# Fitting a nanobody around a helical phenylalanine of CA_C1241

A phenylalanine projecting from a helix is the most distinctive residue of this site on the MPN domain of UPF0758 protein CA_C1241, from Clostridium acetobutylicum. In the starting design, a 117-residue nanobody (VHH), several hydrophobic side chains gathered around its ring.

Target sequence: KITSPKEAANLVMEQLRSFNKEHLYVIMLNTKNIVIKISDVSVGSLNSSIVHPREVYVEPILKHAASIILCHNHPSGDPKPSNEDLNITKRLYECSKFIGIELLDHIIIGDGIYISLKEEGLL

Starting nanobody: QLQLVESGGGLVQAGGSLRLSCTASGSADVMGWFRQGPGKEREFVAVIFVDVSLTYYVDSVKGRFTISRDNAKNTLYLQMNSLKSEDTAVYYCAALVFSPPGNQSYWGKGTRVTVSS

The predicted pose of the binder on its target:
């Protein structure tokens, strides 16, 4: 059960912090915020022209998720969001409102540290 | 500009069936149905990802409603079976076109469905 950005970050930190390329994880949650599944949906530099919303939302739809949390790493160890991170987040958030599967947060994982875009007011 | 025109609304008795149609003037990546009941906010009903034919429904309509699409006619359907009074609402067709860096959403004017006891 996930009730905070810290809990979500802790769940994926050790896997994501160790990657030498950017990985995008989708954490799928039910109506009680219990994790249904975590999927790795993209490897390589994230940008809005490469990350297509259907690649993010297909499996949450198939698994009947109520909500999702996005997590990706910065291999540099610095979780500061880039402009591309903000653009992708906005695009996926707009899609979530249309599809009816809530995007709760986008968490950026560095080396033992994280940033929650929701806590920063950027979601 | 993508235009969406709904049809098929009307008065139906509880337990009955109704089929809604939505004709689109062009292509969309995601299409869906939303509804707004008396004194309520608009709520999601069903969606289809057009290119993979993946569908998703709000829990209250699962097993009773079926979303489908006729690609040749650019027409989206909602088959509504076992209708209940709480299904009374204006039903809106909606479409989402993925257009980086953003998305474009389009909405029809709606078609009224009234379910009587």
């Amino acid at each position: 059960k996930i009730t905070s950005p810290k809990e979500a970050a802790n769940l994926v930190m050790e896997q994501l912090r160790s990657f030498n390329k950017e990985h995008l994880y989708v954490i799928m949650l039910n109506t009680k915020n219990i994790v249904i599944k975590i999927s790795d949906v993209s490897v390589g530099s994230l940008n809005s022209s490469i990350v297509h919303p259907r690649e993010v939302y297909v499996e949450p739809i198939l698994k009947h998720a109520a909500s999702i949390i996005l997590c990706h790493n910065h291999p540099s160890g610095d979780p500061k969001p880039s402009n591309e991170d903000l653009n992708i987040t906005k695009r996926l958030y707009e899609c979530s409102k249309f599809i009816g599967i809530e995007l709760l947060d986008h968490i950026i994982i560095g080396d033992g540290i994280y940033i929650s875009l929701k806590e920063e007011g950027l979601l | 500009q993508l235009q969406l025109v709904e049809s098929g609304g009307g008065l139906v008795q509880a337990g009955g069936s109704l089929r809604l149609s939505c004709t689109a003037s062009g292509s969309a990546d995601v299409m869906g149905w939303f509804r707004q009941g008396p004194g309520k906010e608009r709520e999601f009903v069903a969606v289809i990802f057009v290119d993979v034919s993946l569908t998703y429904y709000v829990d209250s309509v699962k097993g009773r409603f079926t979303i489908s699409r006729d690609n040749a006619k650019n027409t989206l359907y909602l088959q509504m079976n076992s209708l209940k009074s709480e299904d009374t609402a204006v039903y809106y067709c909606a479409a989402l076109v993925f257009s980086p860096p953003g998305n474009q959403s389009y909405w029809g004017k709606g078609t009224r469905v009234t379910v009587s006891s």

Every structure and binding outcome here was computed, not measured. Numbering runs sequentially along each chain, without an antibody scheme, and both chains have an F98. Each candidate was one nanobody mutation made on the reference, meaning the best design up to that point.

## CDR2 and CDR3 against the target helices

Relative to the starting design, F49L in CDR2 made the nanobody a better predicted binder. The phenylalanine had rested against target R54, I61 and I99, while leucine in this model kept only I61. Lost contacts do not explain a gain, though a smaller aliphatic side chain may have fitted more easily against the helices. This candidate became the reference.

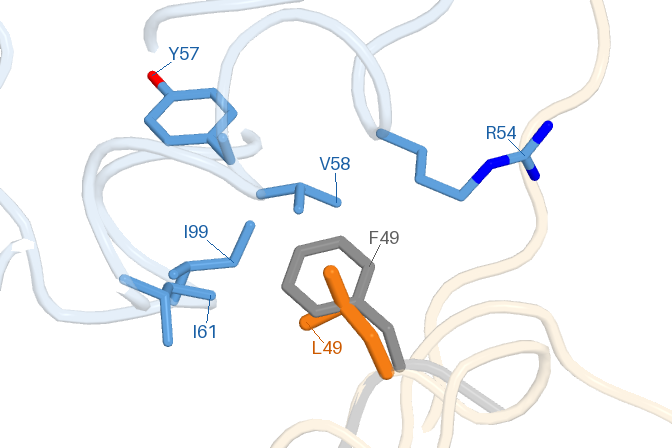
F49L beside target R54, Y57, V58, I61 and I99, with the old side chain gray, the new one orange and target residues blue. In every panel, a dashed line is a polar contact in that particular model; only those that persist from model to model count as bonds in the text.

Following L96M in CDR3, the complex showed improved predicted binding. Methionine lay against target C95 and F98 just as leucine had, and a hydrogen bond appeared between the backbone of binder G102 and target R91. The flexible, unbranched chain plausibly followed that surface better. M96 was carried forward with L49.

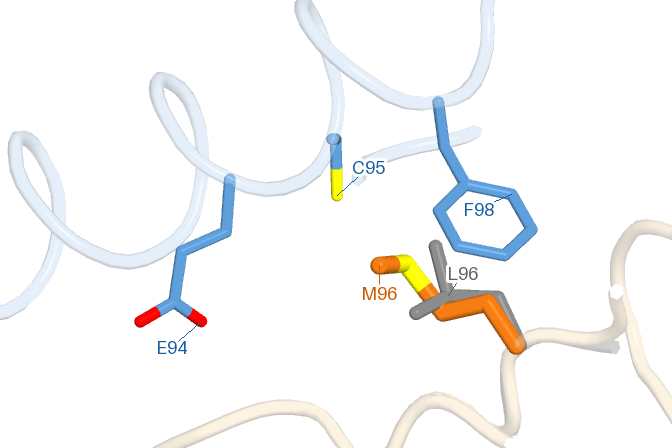
L96M with target E94, C95 and F98.

The prediction for V52Y in CDR2 was affinity-neutral. Valine had only grazed target R54 and V58, and tyrosine reached far enough to lie against both. Covering more of this helix brought no evident benefit, so V52 stayed.

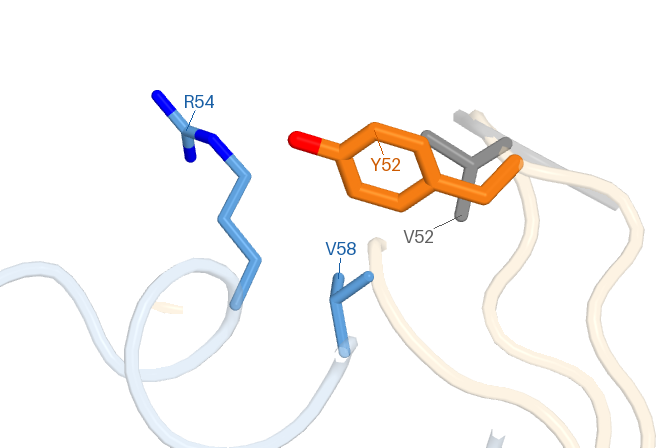
V52Y near target R54 and V58.

## The CDR3 loop and target R91

G102S had a neutral influence on modelled binding. The glycine's backbone hydrogen bond to target R91 gave way to a glancing contact from serine, which suggests that this bond was dispensable. The reference kept glycine.

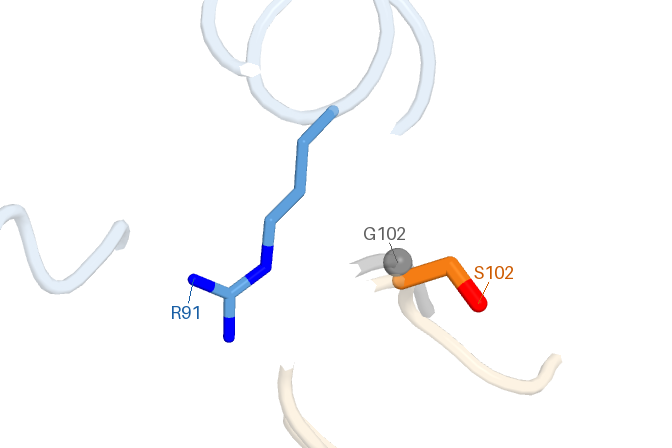
G102S next to target R91.

Compared with the reference, F98N made the nanobody a far poorer predicted binder. The binder's phenylalanine had covered target H52, P53 and C95. Asparagine retained H52 and hydrogen-bonded to target R91, but let go of P53 and C95, and the bond from binder G102 also disappeared. A small polar amide apparently could not replace a broad ring on this largely nonpolar patch, and the mutation was dropped.

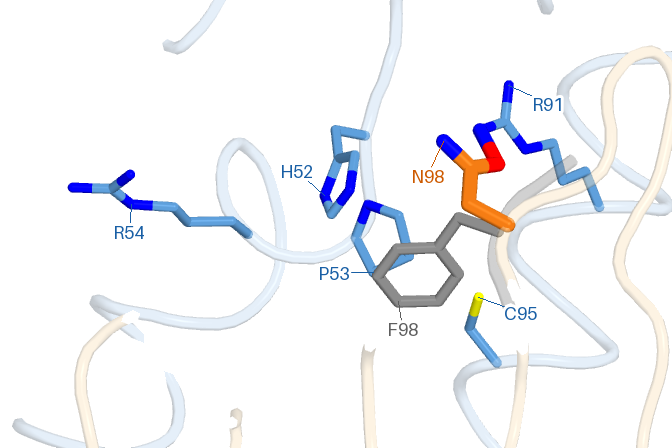
Binder F98N with target H52, P53, R54, R91 and C95.

After P100G, computed binding was essentially unchanged. Proline had leaned on target S49 and R91, whereas glycine offered R91 a backbone hydrogen bond. The new bond may have offset the lost packing and loop rigidity. P100 was retained.

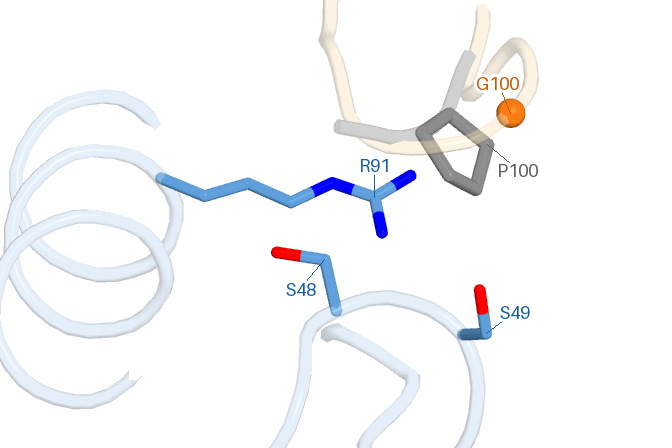
P100G alongside target S48, S49 and R91.

## The hydrophobic surface around target C95

L49W came out as affinity-reducing in the prediction. In the current reference, leucine touched target I61 and I99. Tryptophan kept those and spread onto target P53, R54, Y57 and C95, while binder G102 lost its hydrogen bond. Leucine had now outperformed both aromatic residues and stayed, so the likely lesson is that a large ring crowds this spot even as it adds contacts.

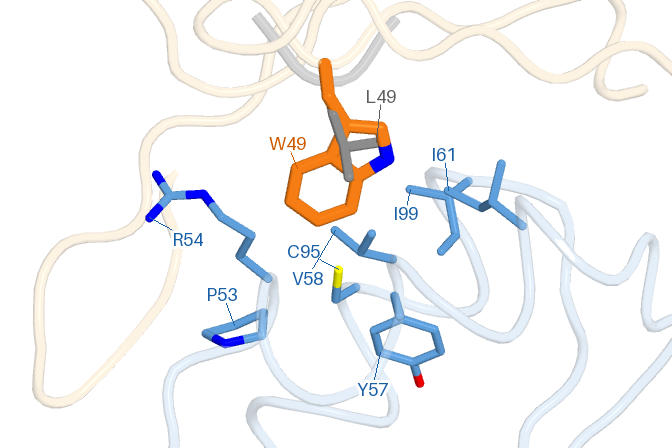
L49W among target P53, R54, Y57, V58, I61, C95 and I99.

At the base of CDR3, A95S neither favored nor disfavored predicted binding. Both side chains only brushed target F98, so the added hydroxyl probably had little to act on. Binder D51 picked up packing against target R54, but the reference remained as it was.

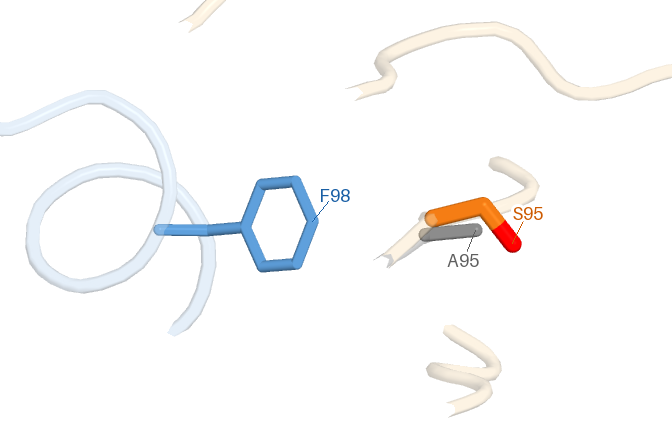
A95S near target F98.

M96Y left the nanobody a poorer predicted binder than the reference. Tyrosine preserved the contacts with target C95 and F98 and added a hydrogen bond to the C95 backbone. Elsewhere, binder D51 settled against target R54 and binder G102 lost its bond to R91. Methionine was kept, and its advantage over both leucine and tyrosine points to a preference for a slender, adaptable chain.

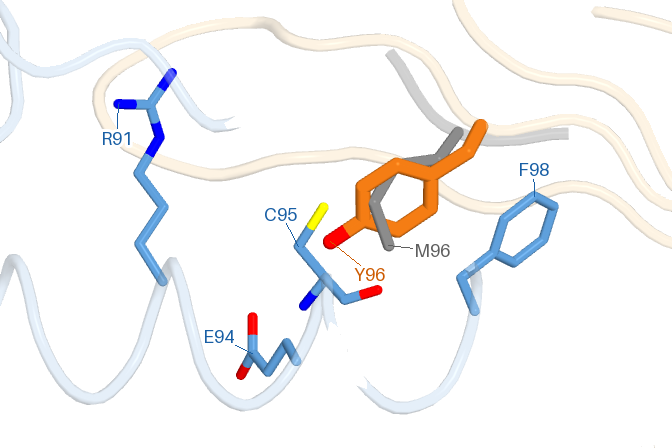
M96Y with target R91, E94, C95 and F98.

## The polar rim and the pocket for target F98

Following N103T in CDR3, the complex showed impaired binding in the model. Asparagine had lain along target R91 and hydrogen-bonded to both its backbone and its side chain. Threonine traded all of this for a hydrogen bond to target E94. Its shorter, branched side chain probably could not reproduce the amide's reach and geometry, so N103 stayed.

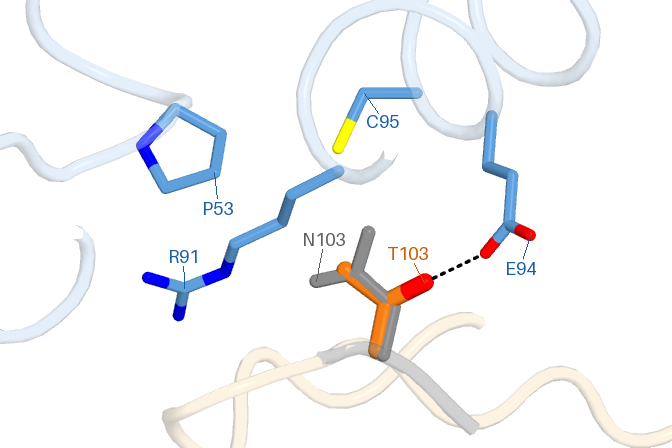
N103T beside target P53, R91, E94 and C95.

V30A, at the end of CDR1, was predicted to enhance affinity. Alanine still met target F98, as valine had, and binder framework residue F44 now reached that ring too. Removing two methyl groups may have let the target phenylalanine sit deeper against the framework. A30 joined L49 and M96 in the reference.

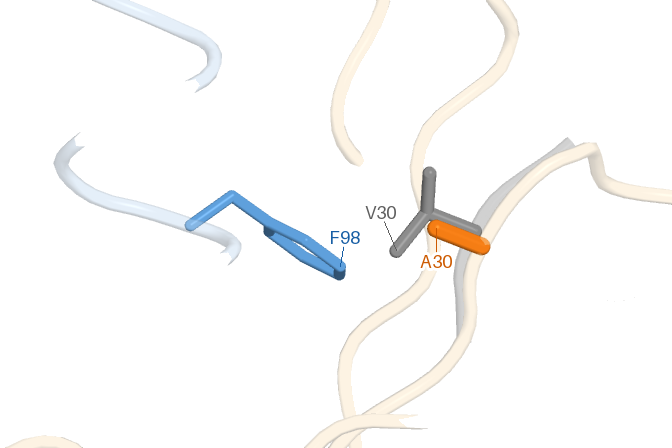
V30A against target F98.

Within CDR2, D51E had no appreciable influence on expected binding. Aspartate and glutamate each formed a salt bridge with target R54, whose long side chain could presumably accommodate either length. D51 was kept.

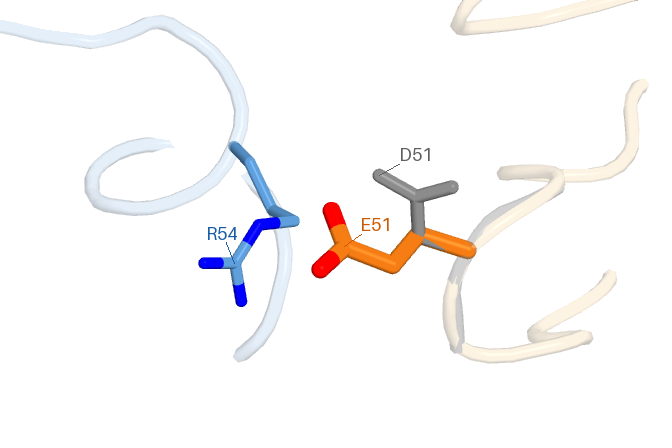
D51E with target R54.

P101E in CDR3 gave a binder computed to be about equivalent to the reference. Proline had only skimmed target S48 and R91, and glutamate found no lasting partner. Binder S99 gained a backbone hydrogen bond to target R91 while binder P100 lost its packing there, perhaps an even exchange. The mutation was not adopted.

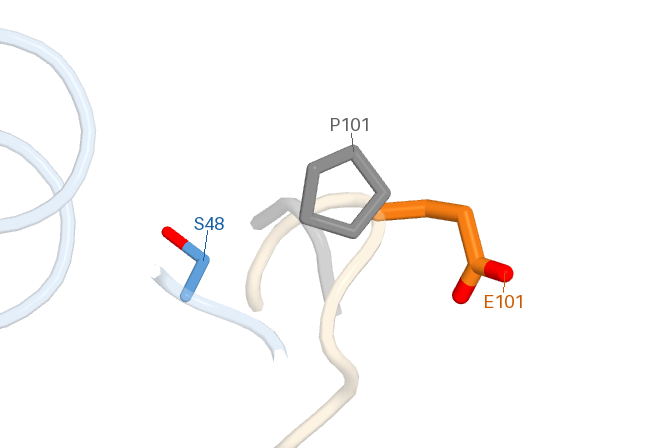
P101E near target S48.

With A94I at the start of CDR3, predicted binding weakened. Both residues contacted target F98, and the candidate even gained a backbone hydrogen bond from binder P101 to target S48, plus packing between binder N103 and target R91. These contacts do not account for the decline, but isoleucine may have taken space the target ring needed. Alanine stayed.

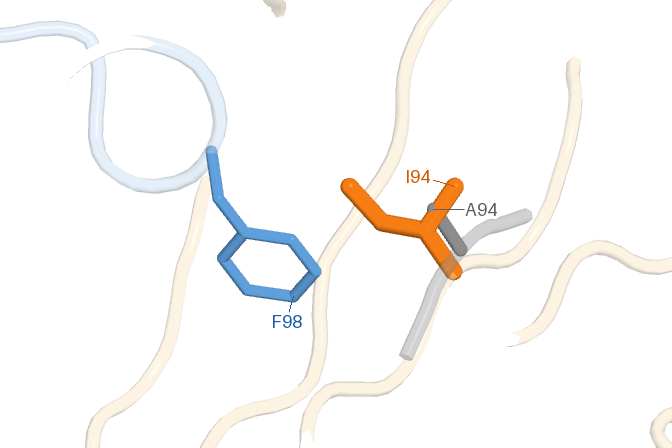
A94I against target F98.

G102Y was affinity-neutral in the calculation. By this stage the reference glycine made only marginal contact with target R91, and tyrosine merely grazed target N87 and R91, although binder N103 gained packing on R91. With serine also tolerated, position 102 looked peripheral, and it remained glycine.

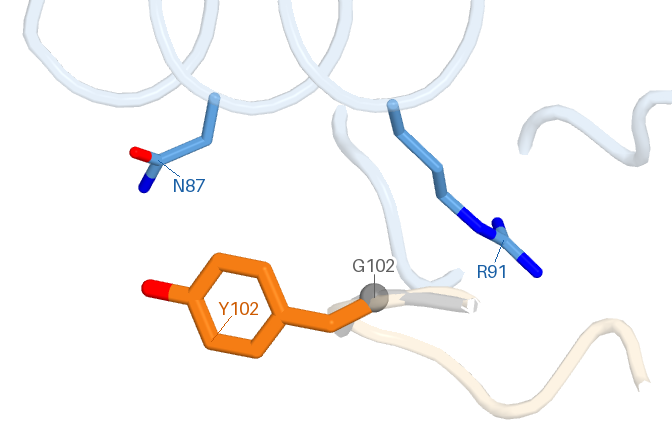
G102Y near target N87 and R91.

N103V disfavored predicted binding. In this reference, asparagine hydrogen-bonded to the backbone and side chain of target R91 and also to target E94. Valine has no polar side-chain atoms and simply rested on E94. Together with the threonine result, this suggested that the amide's bonds to R91 mattered, and N103 was retained.

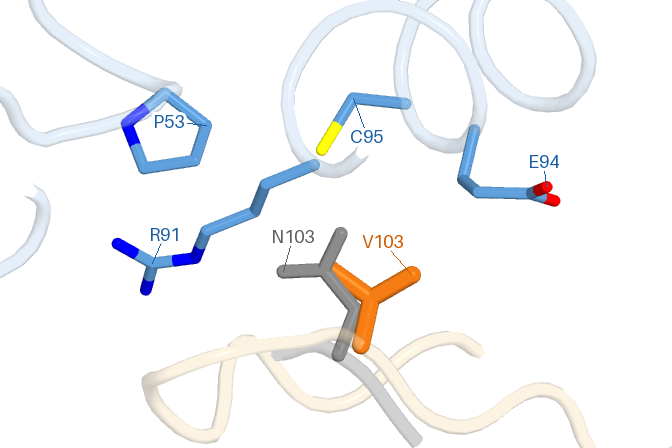
N103V with target P53, R91, E94 and C95.

Against the reference, A30M made a poorer modelled binder and was discarded. Alanine had touched only target F98, while methionine extended to C95 and I99 as well. Binder D51 gained packing on target R54, but binder Y56 lost its contact with target G100. Since alanine also beat valine, extra bulk here probably interfered with the seating of the target against the framework.

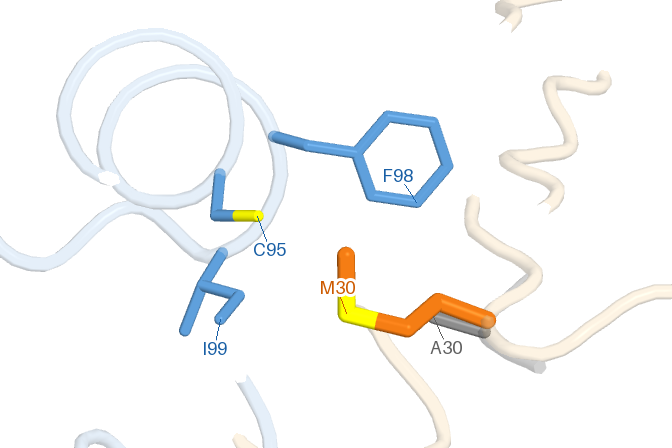
A30M beside target C95, F98 and I99.

## The whole interface

The best design overall combined V30A, F49L and L96M. It was predicted to bind far better than the starting nanobody, and its interface was modelled with confidence.

Final sequence: QLQLVESGGGLVQAGGSLRLSCTASGSADAMGWFRQGPGKEREFVAVILVDVSLTYYVDSVKGRFTISRDNAKNTLYLQMNSLKSEDTAVYYCAAMVFSPPGNQSYWGKGTRVTVSS

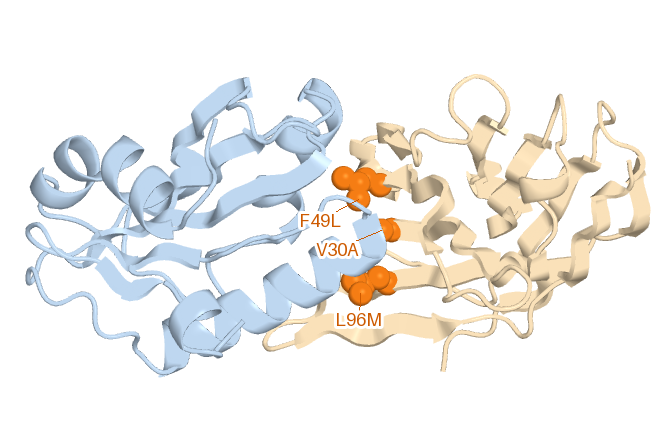
The final complex, with the target pale blue, the binder pale orange and the side chains changed by V30A, F49L and L96M as orange spheres.

The predictions favored a roomy hydrophobic pocket for target F98, lined by binder A30, F34, F44, V47, A94 and M96, with small side chains at 30 and 94 and a flexible one at 96. Next to it, they preferred leucine at binder position 49, against target I61, and an aromatic ring at binder position 98, over target P53 and C95. Binder L54 covered target V58 and L62, while binder Y56 met target I61, G100 and I101 and bonded to the A65 backbone, although neither position was varied.

At the rim, the models favored asparagine at binder position 103 for hydrogen bonds to target R91 and E94. They accepted either acid at binder position 51, opposite target R54, and were indifferent to the mutations tried at binder positions 100 to 102. What they disfavored was losing the binder's ring at 98 or its amide at 103, placing aromatics at 49 or 96, and enlarging 30 or 94, even when the bigger side chain touched more of the target.